# Tuning a nanobody against GDP-mannose mannosyl hydrolase

The target is a bacterial GDP-mannose mannosyl hydrolase: MCSYILYENPVVGVAAVVANDRGQILLGRRNGSYRGLWCIPCGYVEYDEDVCEAIVREYKEETNLDIRLKGVFSVQSNFHNPETHTVGIWFKAEVTGGELMAQADLDQVGYFALDDLPPLAFPTDAKVIEELKDVCSKNKK

The starting nanobody, numbered straight along its chain, is: QVQLVESGGGLVQAGGSLRLSCAASGFTFSPVPNYWYRQAPGKEREWVAAIGTSGSRKEYADSVKGRFTISRDNAKNTVYLQMNSLKPEDTAVYYCYVYLGRSYWGQGTQVTVSA

Predicted starting complex, target first:
């Protein structure tokens, strides 16, 4: 038993935004927590794991896709679950292999237009999608 | 600034029905997904039903599947929750929720189902 002060640290989460050539993003429908609601495929970083390795691992586990990261797109705090606060890192990524299949914590996967979304599990994903729309709106000006 | 106003709550006997409405107001160029949550006394707020932007994609919590139906009328900026075969465990304050730049919650409407 330790007598020093323990900090309450947020859990680090990672997600990857993958788009097809029509600008639709890949989402997965959750089968465990937040069952029935959709998310950008994501997971937690393990204690001794690199964040870039974590998202590649999680993406394969959840979607069966191999991805290559193209950089960090957004970093968000998530206070949605009062028992588990997170800091999330959303990477941009492209598919390099694998065959799309819902696995592990997901029971469906698919591509969705940014303006025609299914119900989302997390407000942080909704915020990231709004940021994606803003980038697209600026580029079309 | 988006405002959400729920209506249609009340007292009903078990087995009865209620129809909730959530009217949105404020400036918006496109609809966003919309959600119903509920909170019973002493319990955490829980998700009940959700509907996608166009209204074609609908999802329900297992506890209400087959009894509740969510729908939307995007021309009126209104979302509906038809609640059939109500049970005492459905007693709660029901809240409408959206994310649009930030989270917006309605004030809630009380649903009470007597045995």
């Amino acid at each position: 038993m330790c007598s020093y002060i323990l900090y309450e640290n947020p859990v680090v989460g990672v997600a990857a935004v993958v788009a097809n050539d029509r600008g639709q993003i890949l989402l997965g429908r959750r089968n465990g927590s937040y069952r029935g609601l959709w998310c950008i495929p994501c997971g937690y970083v393990e204690y001794d794991e690199d964040v870039c390795e974590a998202i590649v691992r999680e993406y394969k586990e959840e979607t069966n896709l191999d991805i290559r990261l193209k950089g960090v797109f957004s970093v968000q705090s998530n206070f949605h679950n009062p028992e588990t606060h997170t800091v999330g890192i959303w990477f941009k990524a492209e598919v390099t292999g694998g065959e799309l299949m819902a696995q592990a914590d997901l029971d469906q996967v698919g591509y969705f237009a940014l303006d025609d979304l299914p119900p989302l599990a997390f407000p942080t994903d909704a915020k990231v999608i709004e940021e994606l729309k803003d980038v697209c709106s600026k580029n079309k000006k | 600034q988006v405002q959400l106003v729920e209506s249609g709550g009340g007292l009903v006997q078990a087995g009865g029905s209620l129809r909730l409405s959530c009217a949105a107001s404020g400036f918006t160029f496109s609809p966003v997904p919309n959600y119903w949550y509920r909170q019973a006394p002493g319990k955490e707020r829980e998700w009940v039903a959700a509907i996608g932007t166009s209204g074609s994609r609908k999802e329900y919590a297992d506890s209400v599947k087959g009894r509740f139906t969510i729908s939307r009328d995007n021309a009126k900026n209104t979302v509906y929750l038809q609640m059939n075969s109500l049970k005492p465990e459905d007693t709660a304050v029901y809240y409408c929720y959206v994310y649009l730049g930030r989270s917006y919650w309605g004030q809630g409407t009380q649903v009470t189902v007597s045995a």

All structures and binding effects here are computed predictions, and none has been measured.

## 1. Tyr99Ala

The nanobody's Tyr99, in CDR3, lies against a target helix at Pro123, Ala126, Lys127 and Glu130. This swap is predicted to weaken affinity sharply, so the starting design remains the current lead. The variant has no reliable modelled position on the target, probably because a methyl group cannot cover the surface that the ring did.

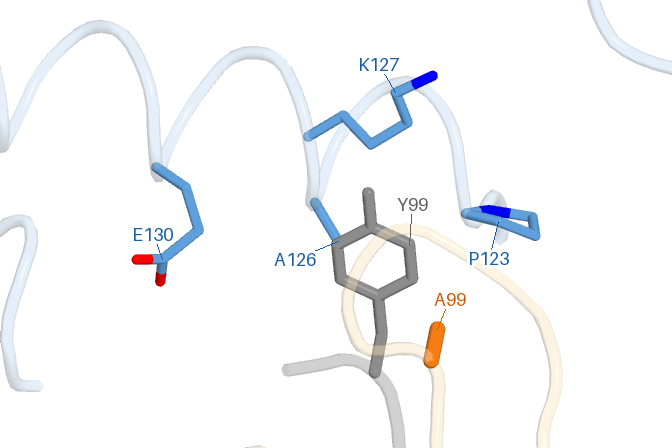
Tyr99Ala beside the target's Pro123, Ala126, Lys127 and Glu130, with the old side chain gray, the new one orange and target residues blue. These views use one predicted model apiece and draw its polar contacts as dashes; the text follows the consensus of the predictions, so the two can differ.

## 2. Ser103Tyr

Ser103, also in CDR3, only grazes the target's Pro123. With tyrosine here, the nanobody is expected to bind far less tightly, and the swap is dropped. No convincing complex emerges, perhaps because the stiff ring is awkward to fit beside the helix.

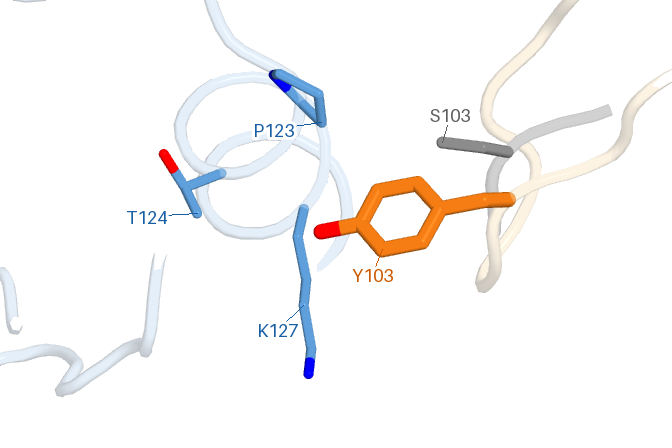
Ser103Tyr with the target's Pro123, Thr124 and Lys127.

## 3. Thr53Ser

Thr53, in CDR2, rests on Asp116 in a target loop and hydrogen-bonds to the Leu117 backbone through both its side chain and its own backbone. In this variant, the modelled interaction is strongly disfavoured, and threonine stays. The docking becomes uncertain. Serine keeps the hydroxyl and loses only a methyl, so the contacts don't explain so large a drop.

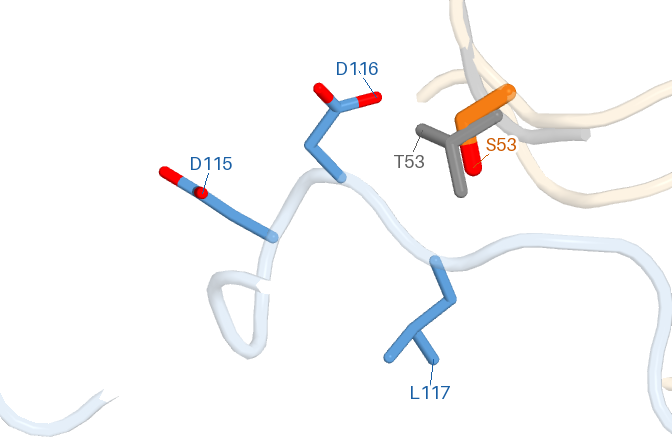
Thr53Ser with the target's Asp115, Asp116 and Leu117.

## 4. Thr53Tyr

The same threonine, held against the target's Asp116 and Leu117, now becomes an aromatic residue. Putting tyrosine into the current lead greatly loosens its predicted grip, and the swap is discarded. The nanobody finds no dependable placement. A ring probably cannot fit where the two backbones come so close.

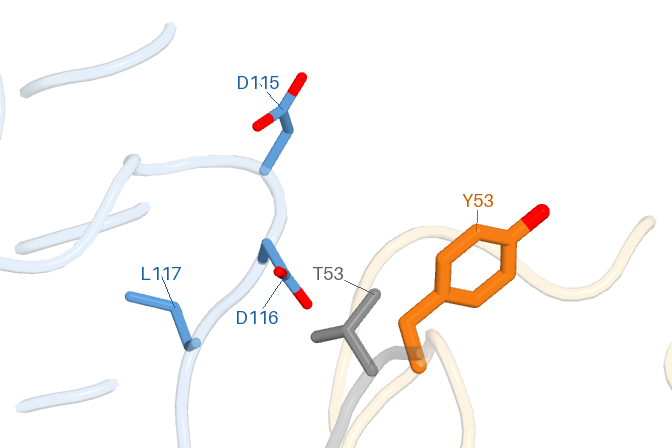
Thr53Tyr with the target's Asp115, Asp116 and Leu117.

## 5. Ser54Asn

Next along CDR2, Ser54 just brushes the target's Asp116. Asparagine lowers the computed affinity steeply and is not kept. The binding mode is left unresolved, and such a faint original contact offers little explanation.

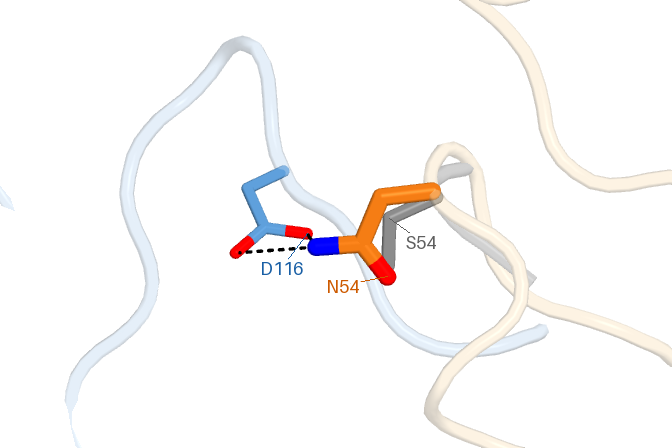
Ser54Asn with the target's Asp116.

## 6. Tyr35Leu

Tyr35, in CDR1, sits on the target's Pro119 and Leu120 and hydrogen-bonds to the Leu120 backbone. After this swap, binding is expected to be much weaker, so tyrosine stays. There is no trustworthy complex to inspect, but leucine lacks both the flat ring and the hydroxyl, and either could matter.

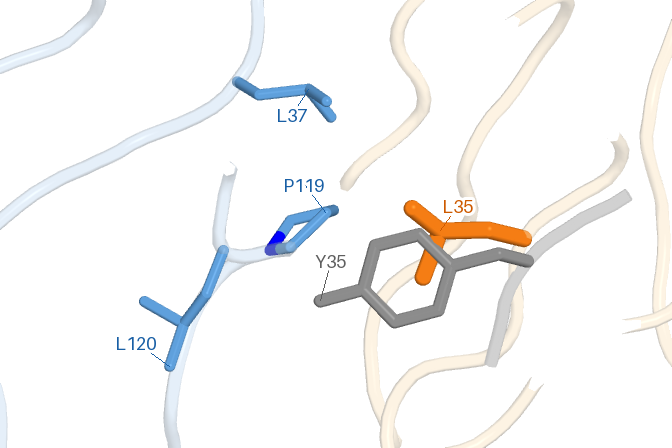
Tyr35Leu with the target's Leu37, Pro119 and Leu120.

## 7. Ser103Glu

Here CDR3's Ser103, with its light touch on the target's Pro123, becomes acidic. The variant is predicted to favour the interaction and becomes the current lead. Glu103 leans on the target's Pro123 and His80, and hydrogen-bonds to the histidine. Its longer, flexible side chain seems to reach surface that serine could not.

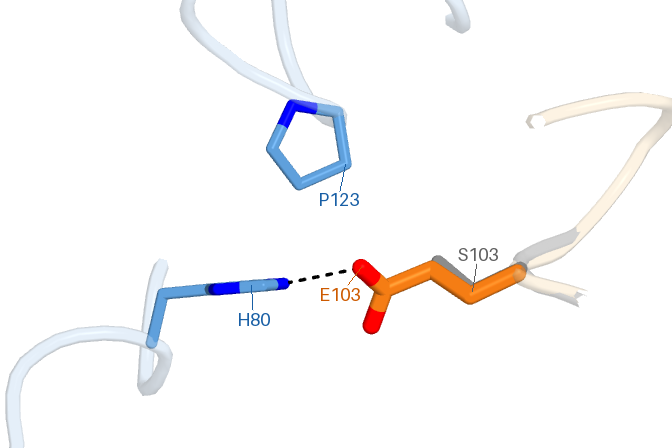
Ser103Glu with the target's His80 and Pro123.

## 8. Glu103Asp

This swap shortens the new glutamate, which touches the target's His80 and Pro123, by one carbon. It greatly loosens the modelled grip, so Glu103 stays. The complex can no longer be placed with confidence. Since the charge is unchanged, reach and shape appear to matter here.

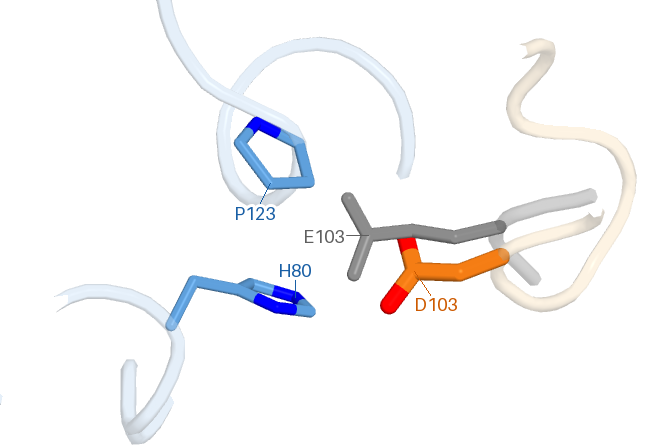
Glu103Asp with the target's His80 and Pro123.

## 9. Thr53Leu

The nanobody's Thr53 still rests on the target's Asp116 and bonds to the Leu117 backbone. Leucine is predicted to cost a great deal of affinity and is set aside. No clear docking results. As with tyrosine, a bigger side chain with no hydroxyl near the backbone probably suits this close approach poorly.

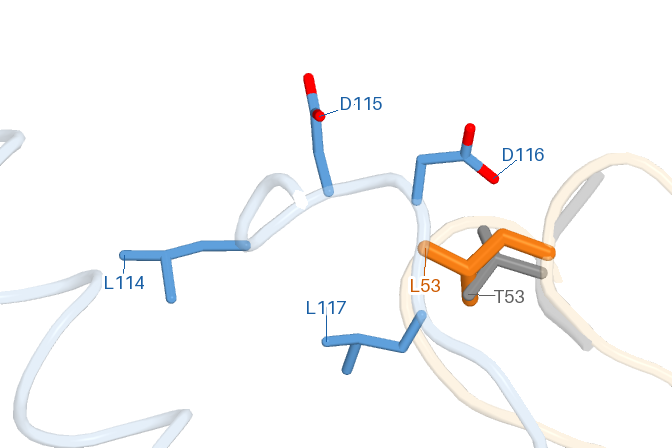
Thr53Leu, laid onto the earlier design's pose, with the target's Leu114, Asp115, Asp116 and Leu117.

## 10. Tyr35Trp

Tyr35, which covers the target's Pro119 and Leu120 and bonds to the latter's backbone, gets a larger ring system. With tryptophan, the nanobody is expected to bind far less tightly, and the current lead stands. Its position on the target is again uncertain. Taken with leucine, this suggests that the site needs tyrosine's particular shape and hydroxyl.

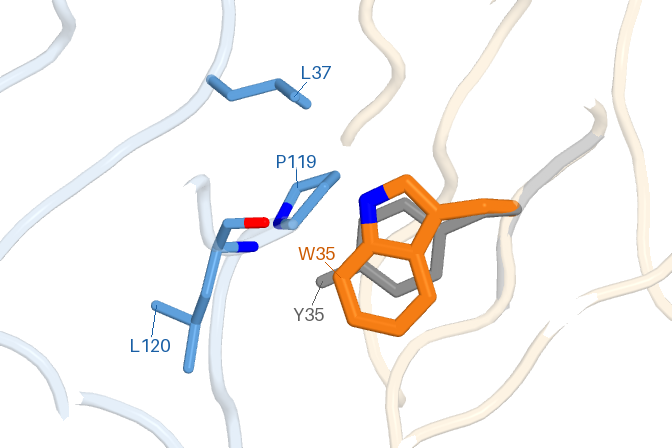
Tyr35Trp, laid onto the earlier design's pose, with the target's Leu37, Pro119 and Leu120.

## 11. Leu100Tyr

Leu100, in CDR3, makes only glancing contact with the target's Glu130. The computed interaction is favoured in this variant, which takes over as the current lead. Tyr100 touches Glu130 just as lightly, so the contacts don't account for the gain.

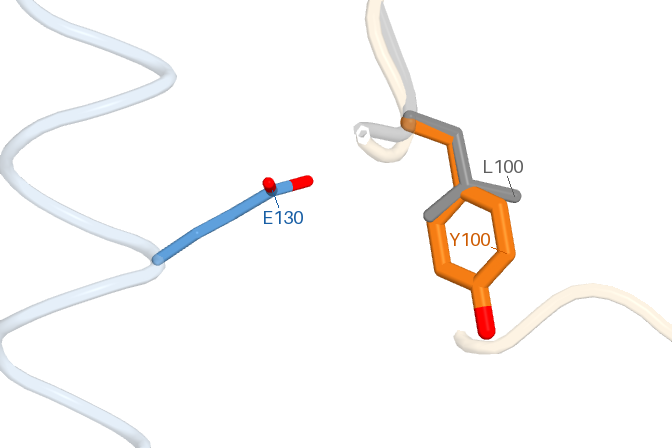
Leu100Tyr with the target's Glu130.

## 12. Tyr99His

The nanobody's Tyr99 spans the target's Pro123, Ala126, Lys127 and Glu130. Swapping in histidine loosens the predicted grip considerably, and tyrosine is retained.

His99 still meets the first three, but trades packing against Glu130 for a hydrogen bond to it. The nanobody's Thr53 also shifts, leaving the target's Asp116 to rest on Leu117 and bond to the Asp115 backbone. Together with the alanine result, this suggests that broad coverage of the helix is worth more than an extra polar bond.

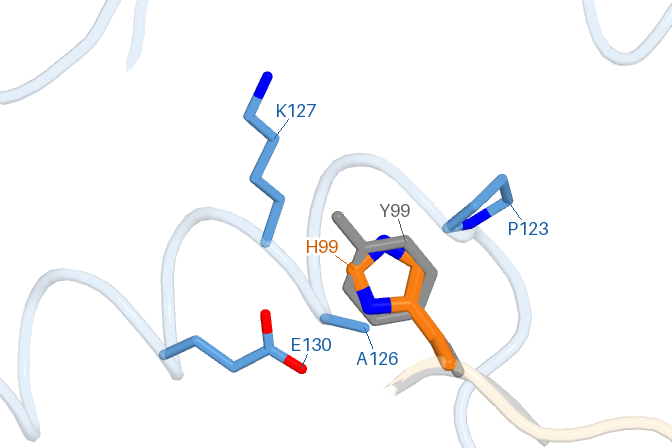
Tyr99His with the target's Pro123, Ala126, Lys127 and Glu130.

## 13. Pro33Phe

In the current lead, CDR1's Pro33 sits against the target's Pro119. Phenylalanine weakens the modelled affinity severely and is not carried forward.

Phe33 touches more of the target, spanning Leu117, Pro118 and Pro119, and a few contacts appear elsewhere. However, the nanobody's Tyr35 comes off Leu120, while its Thr53 loses both Asp116 and the backbone-to-backbone bond with Leu117. The ring seems to wedge its neighbours away from the target loop.

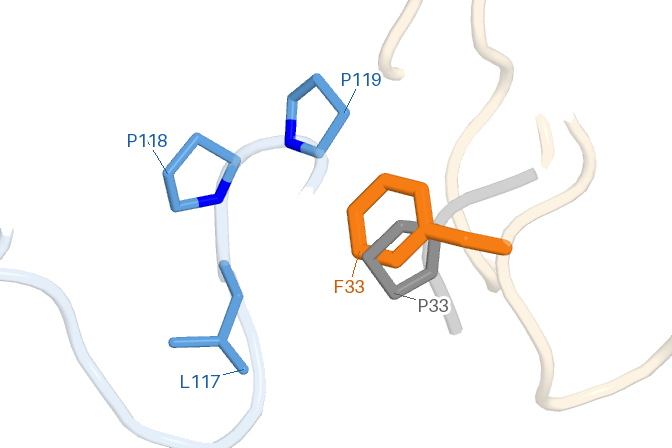
Pro33Phe with the target's Leu117, Pro118 and Pro119.

## 14. Thr53Ser

Serine again replaces the threonine that meets the target's Asp116 and Leu117, now in a nanobody carrying Ser103Glu+Leu100Tyr. This time, binding is expected to be about as tight as the current lead's, which keeps its threonine.

Ser53 preserves the packing and the hydrogen bonds, although the nanobody's Glu103 loses its bond to the target's His80. A small hydroxyl side chain can apparently do the job here. The contrast with variant 3 shows that a swap's predicted effect can depend on the rest of the design.

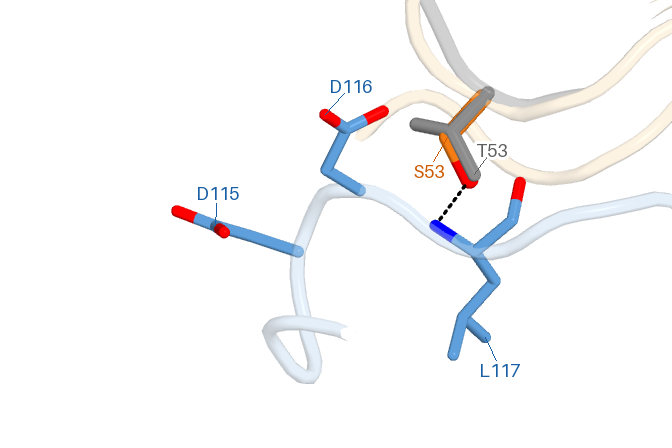
Thr53Ser with the target's Asp115, Asp116 and Leu117.

## 15. Arg57Ile

Arg57, in CDR2, lies on the target's Phe112 and Pro118, forms a salt bridge with Asp116 and hydrogen-bonds to that residue's backbone. The isoleucine variant is predicted to favour the interaction and becomes the current lead.

Ile57 gives up the polar links and nestles against Phe112, Pro118 and Pro119. Elsewhere, the nanobody's Tyr35 picks up the target's Leu37, Trp47 picks up Gly36, and Asp62 regains a salt bridge to Arg35 seen in the starting design. Glu103 loses its bond to His80. A compact hydrocarbon probably suits this nonpolar patch better than arginine, whose salt bridge must compete with water.

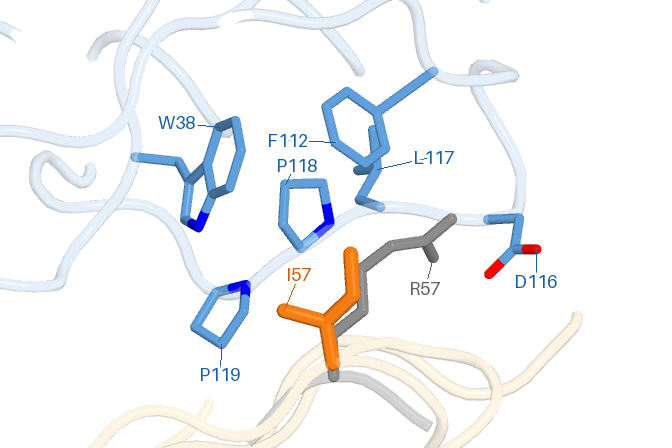
Arg57Ile with the target's Trp38, Phe112, Asp116, Leu117, Pro118 and Pro119.

## 16. Pro33Ser

The nanobody's Pro33 now touches both Leu117 and Pro119 on the target. Introducing serine loosens the computed grip, so proline stays. Ser33 keeps only Pro119, and the packing on the target's Asp116 passes from Thr53 to Ser54. With phenylalanine also faring poorly, proline's compact, rigid ring looks well matched to this spot.

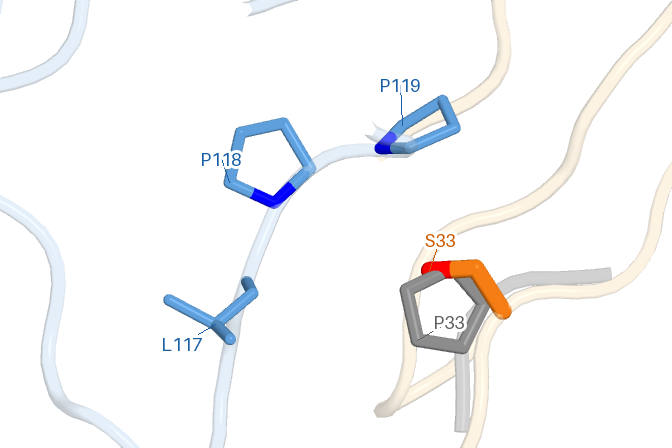
Pro33Ser with the target's Leu117, Pro118 and Pro119.

## 17. Gly55Ser

Gly55, in CDR2, has no lasting contact with the target. Serine leaves the predicted affinity about where it was and is not adopted. Ser55 also stays clear of the target, and a new hydrogen bond from the nanobody's Thr53 to the target's Asp116 brings no evident benefit.

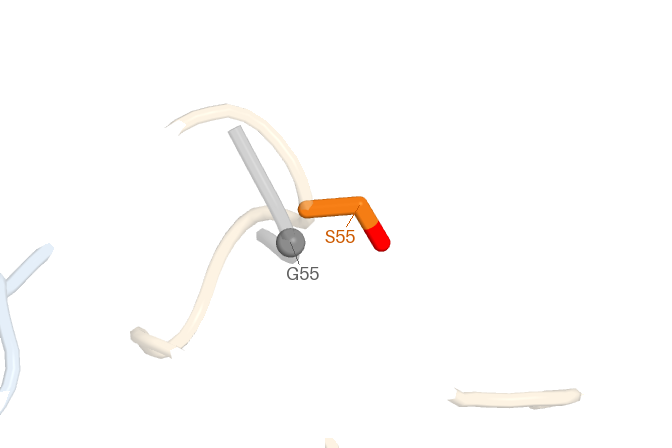
Gly55Ser, with no target residue near enough to draw.

## 18. Ser56Gly

Its CDR2 neighbour Ser56 likewise makes no consistent target contact. With glycine, the nanobody is expected to bind about as tightly as before, and the current lead is unchanged. Gly56 stays off the target too. The nanobody's Tyr35 loses its touch on the target's Leu37, apparently at little cost.

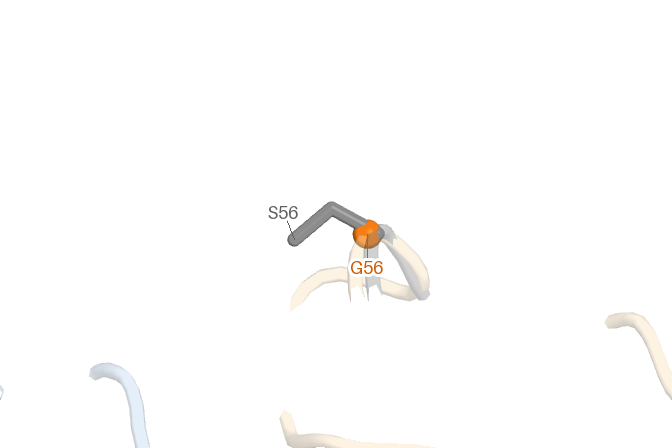
Ser56Gly, with no target residue near enough to draw.

## The final design

The best design is variant 15, carrying Ser103Glu+Leu100Tyr+Arg57Ile. Its interface is confidently modelled, and it is predicted to bind far better than the starting nanobody.

Its sequence is: QVQLVESGGGLVQAGGSLRLSCAASGFTFSPVPNYWYRQAPGKEREWVAAIGTSGSIKEYADSVKGRFTISRDNAKNTVYLQMNSLKPEDTAVYYCYVYYGREYWGQGTQVTVSA

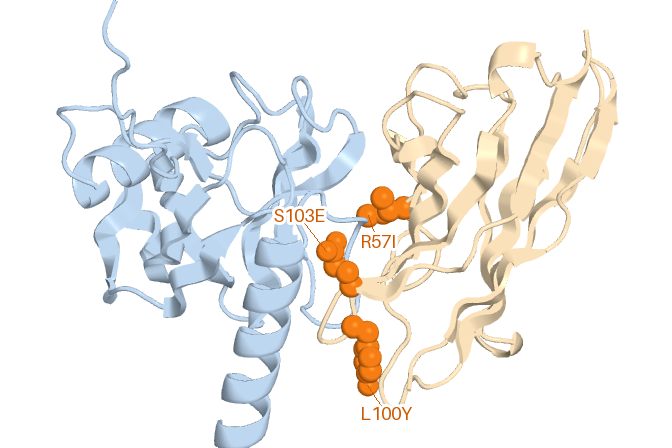
The whole final complex, with the target pale blue, the nanobody pale orange and the side chains that differ from the start as orange spheres.

## What this target wants

The predictions favour a close, largely nonpolar fit along the target loop from Asp116 to Leu120. On the nanobody, that means compact proline at 33, tyrosine at 35 to bond with the Leu120 backbone, and isoleucine at 57 against Phe112, Pro118 and Pro119. Position 53 needs a small hydroxyl side chain at the Leu117 backbone, with threonine safer than serine. Serine is also preferred to asparagine at 54.

At the target helix, the predictions favour tyrosine at nanobody position 99 and glutamate at 103. The final model keeps Glu103 on Pro123 without the His80 bond, so that bond seems dispensable. Tyrosine at 100 helps for reasons the contacts don't reveal.

The final model also shows salt bridges from the nanobody's Glu59 and Asp62 to the target's Arg29 and Arg35, Trp47 against the target's Gly36 and Leu37, and the Gly101 backbone bonded to Glu130. No swap tests these positions.

The predictions argue against bulk at 33 or 53, serine at 33, leucine or tryptophan at 35, a smaller residue at 99, and tyrosine or aspartate at 103. The small swaps at 55 and 56 make little difference. Extra contacts at one position are a poor trade when they pull neighbouring residues off the target loop.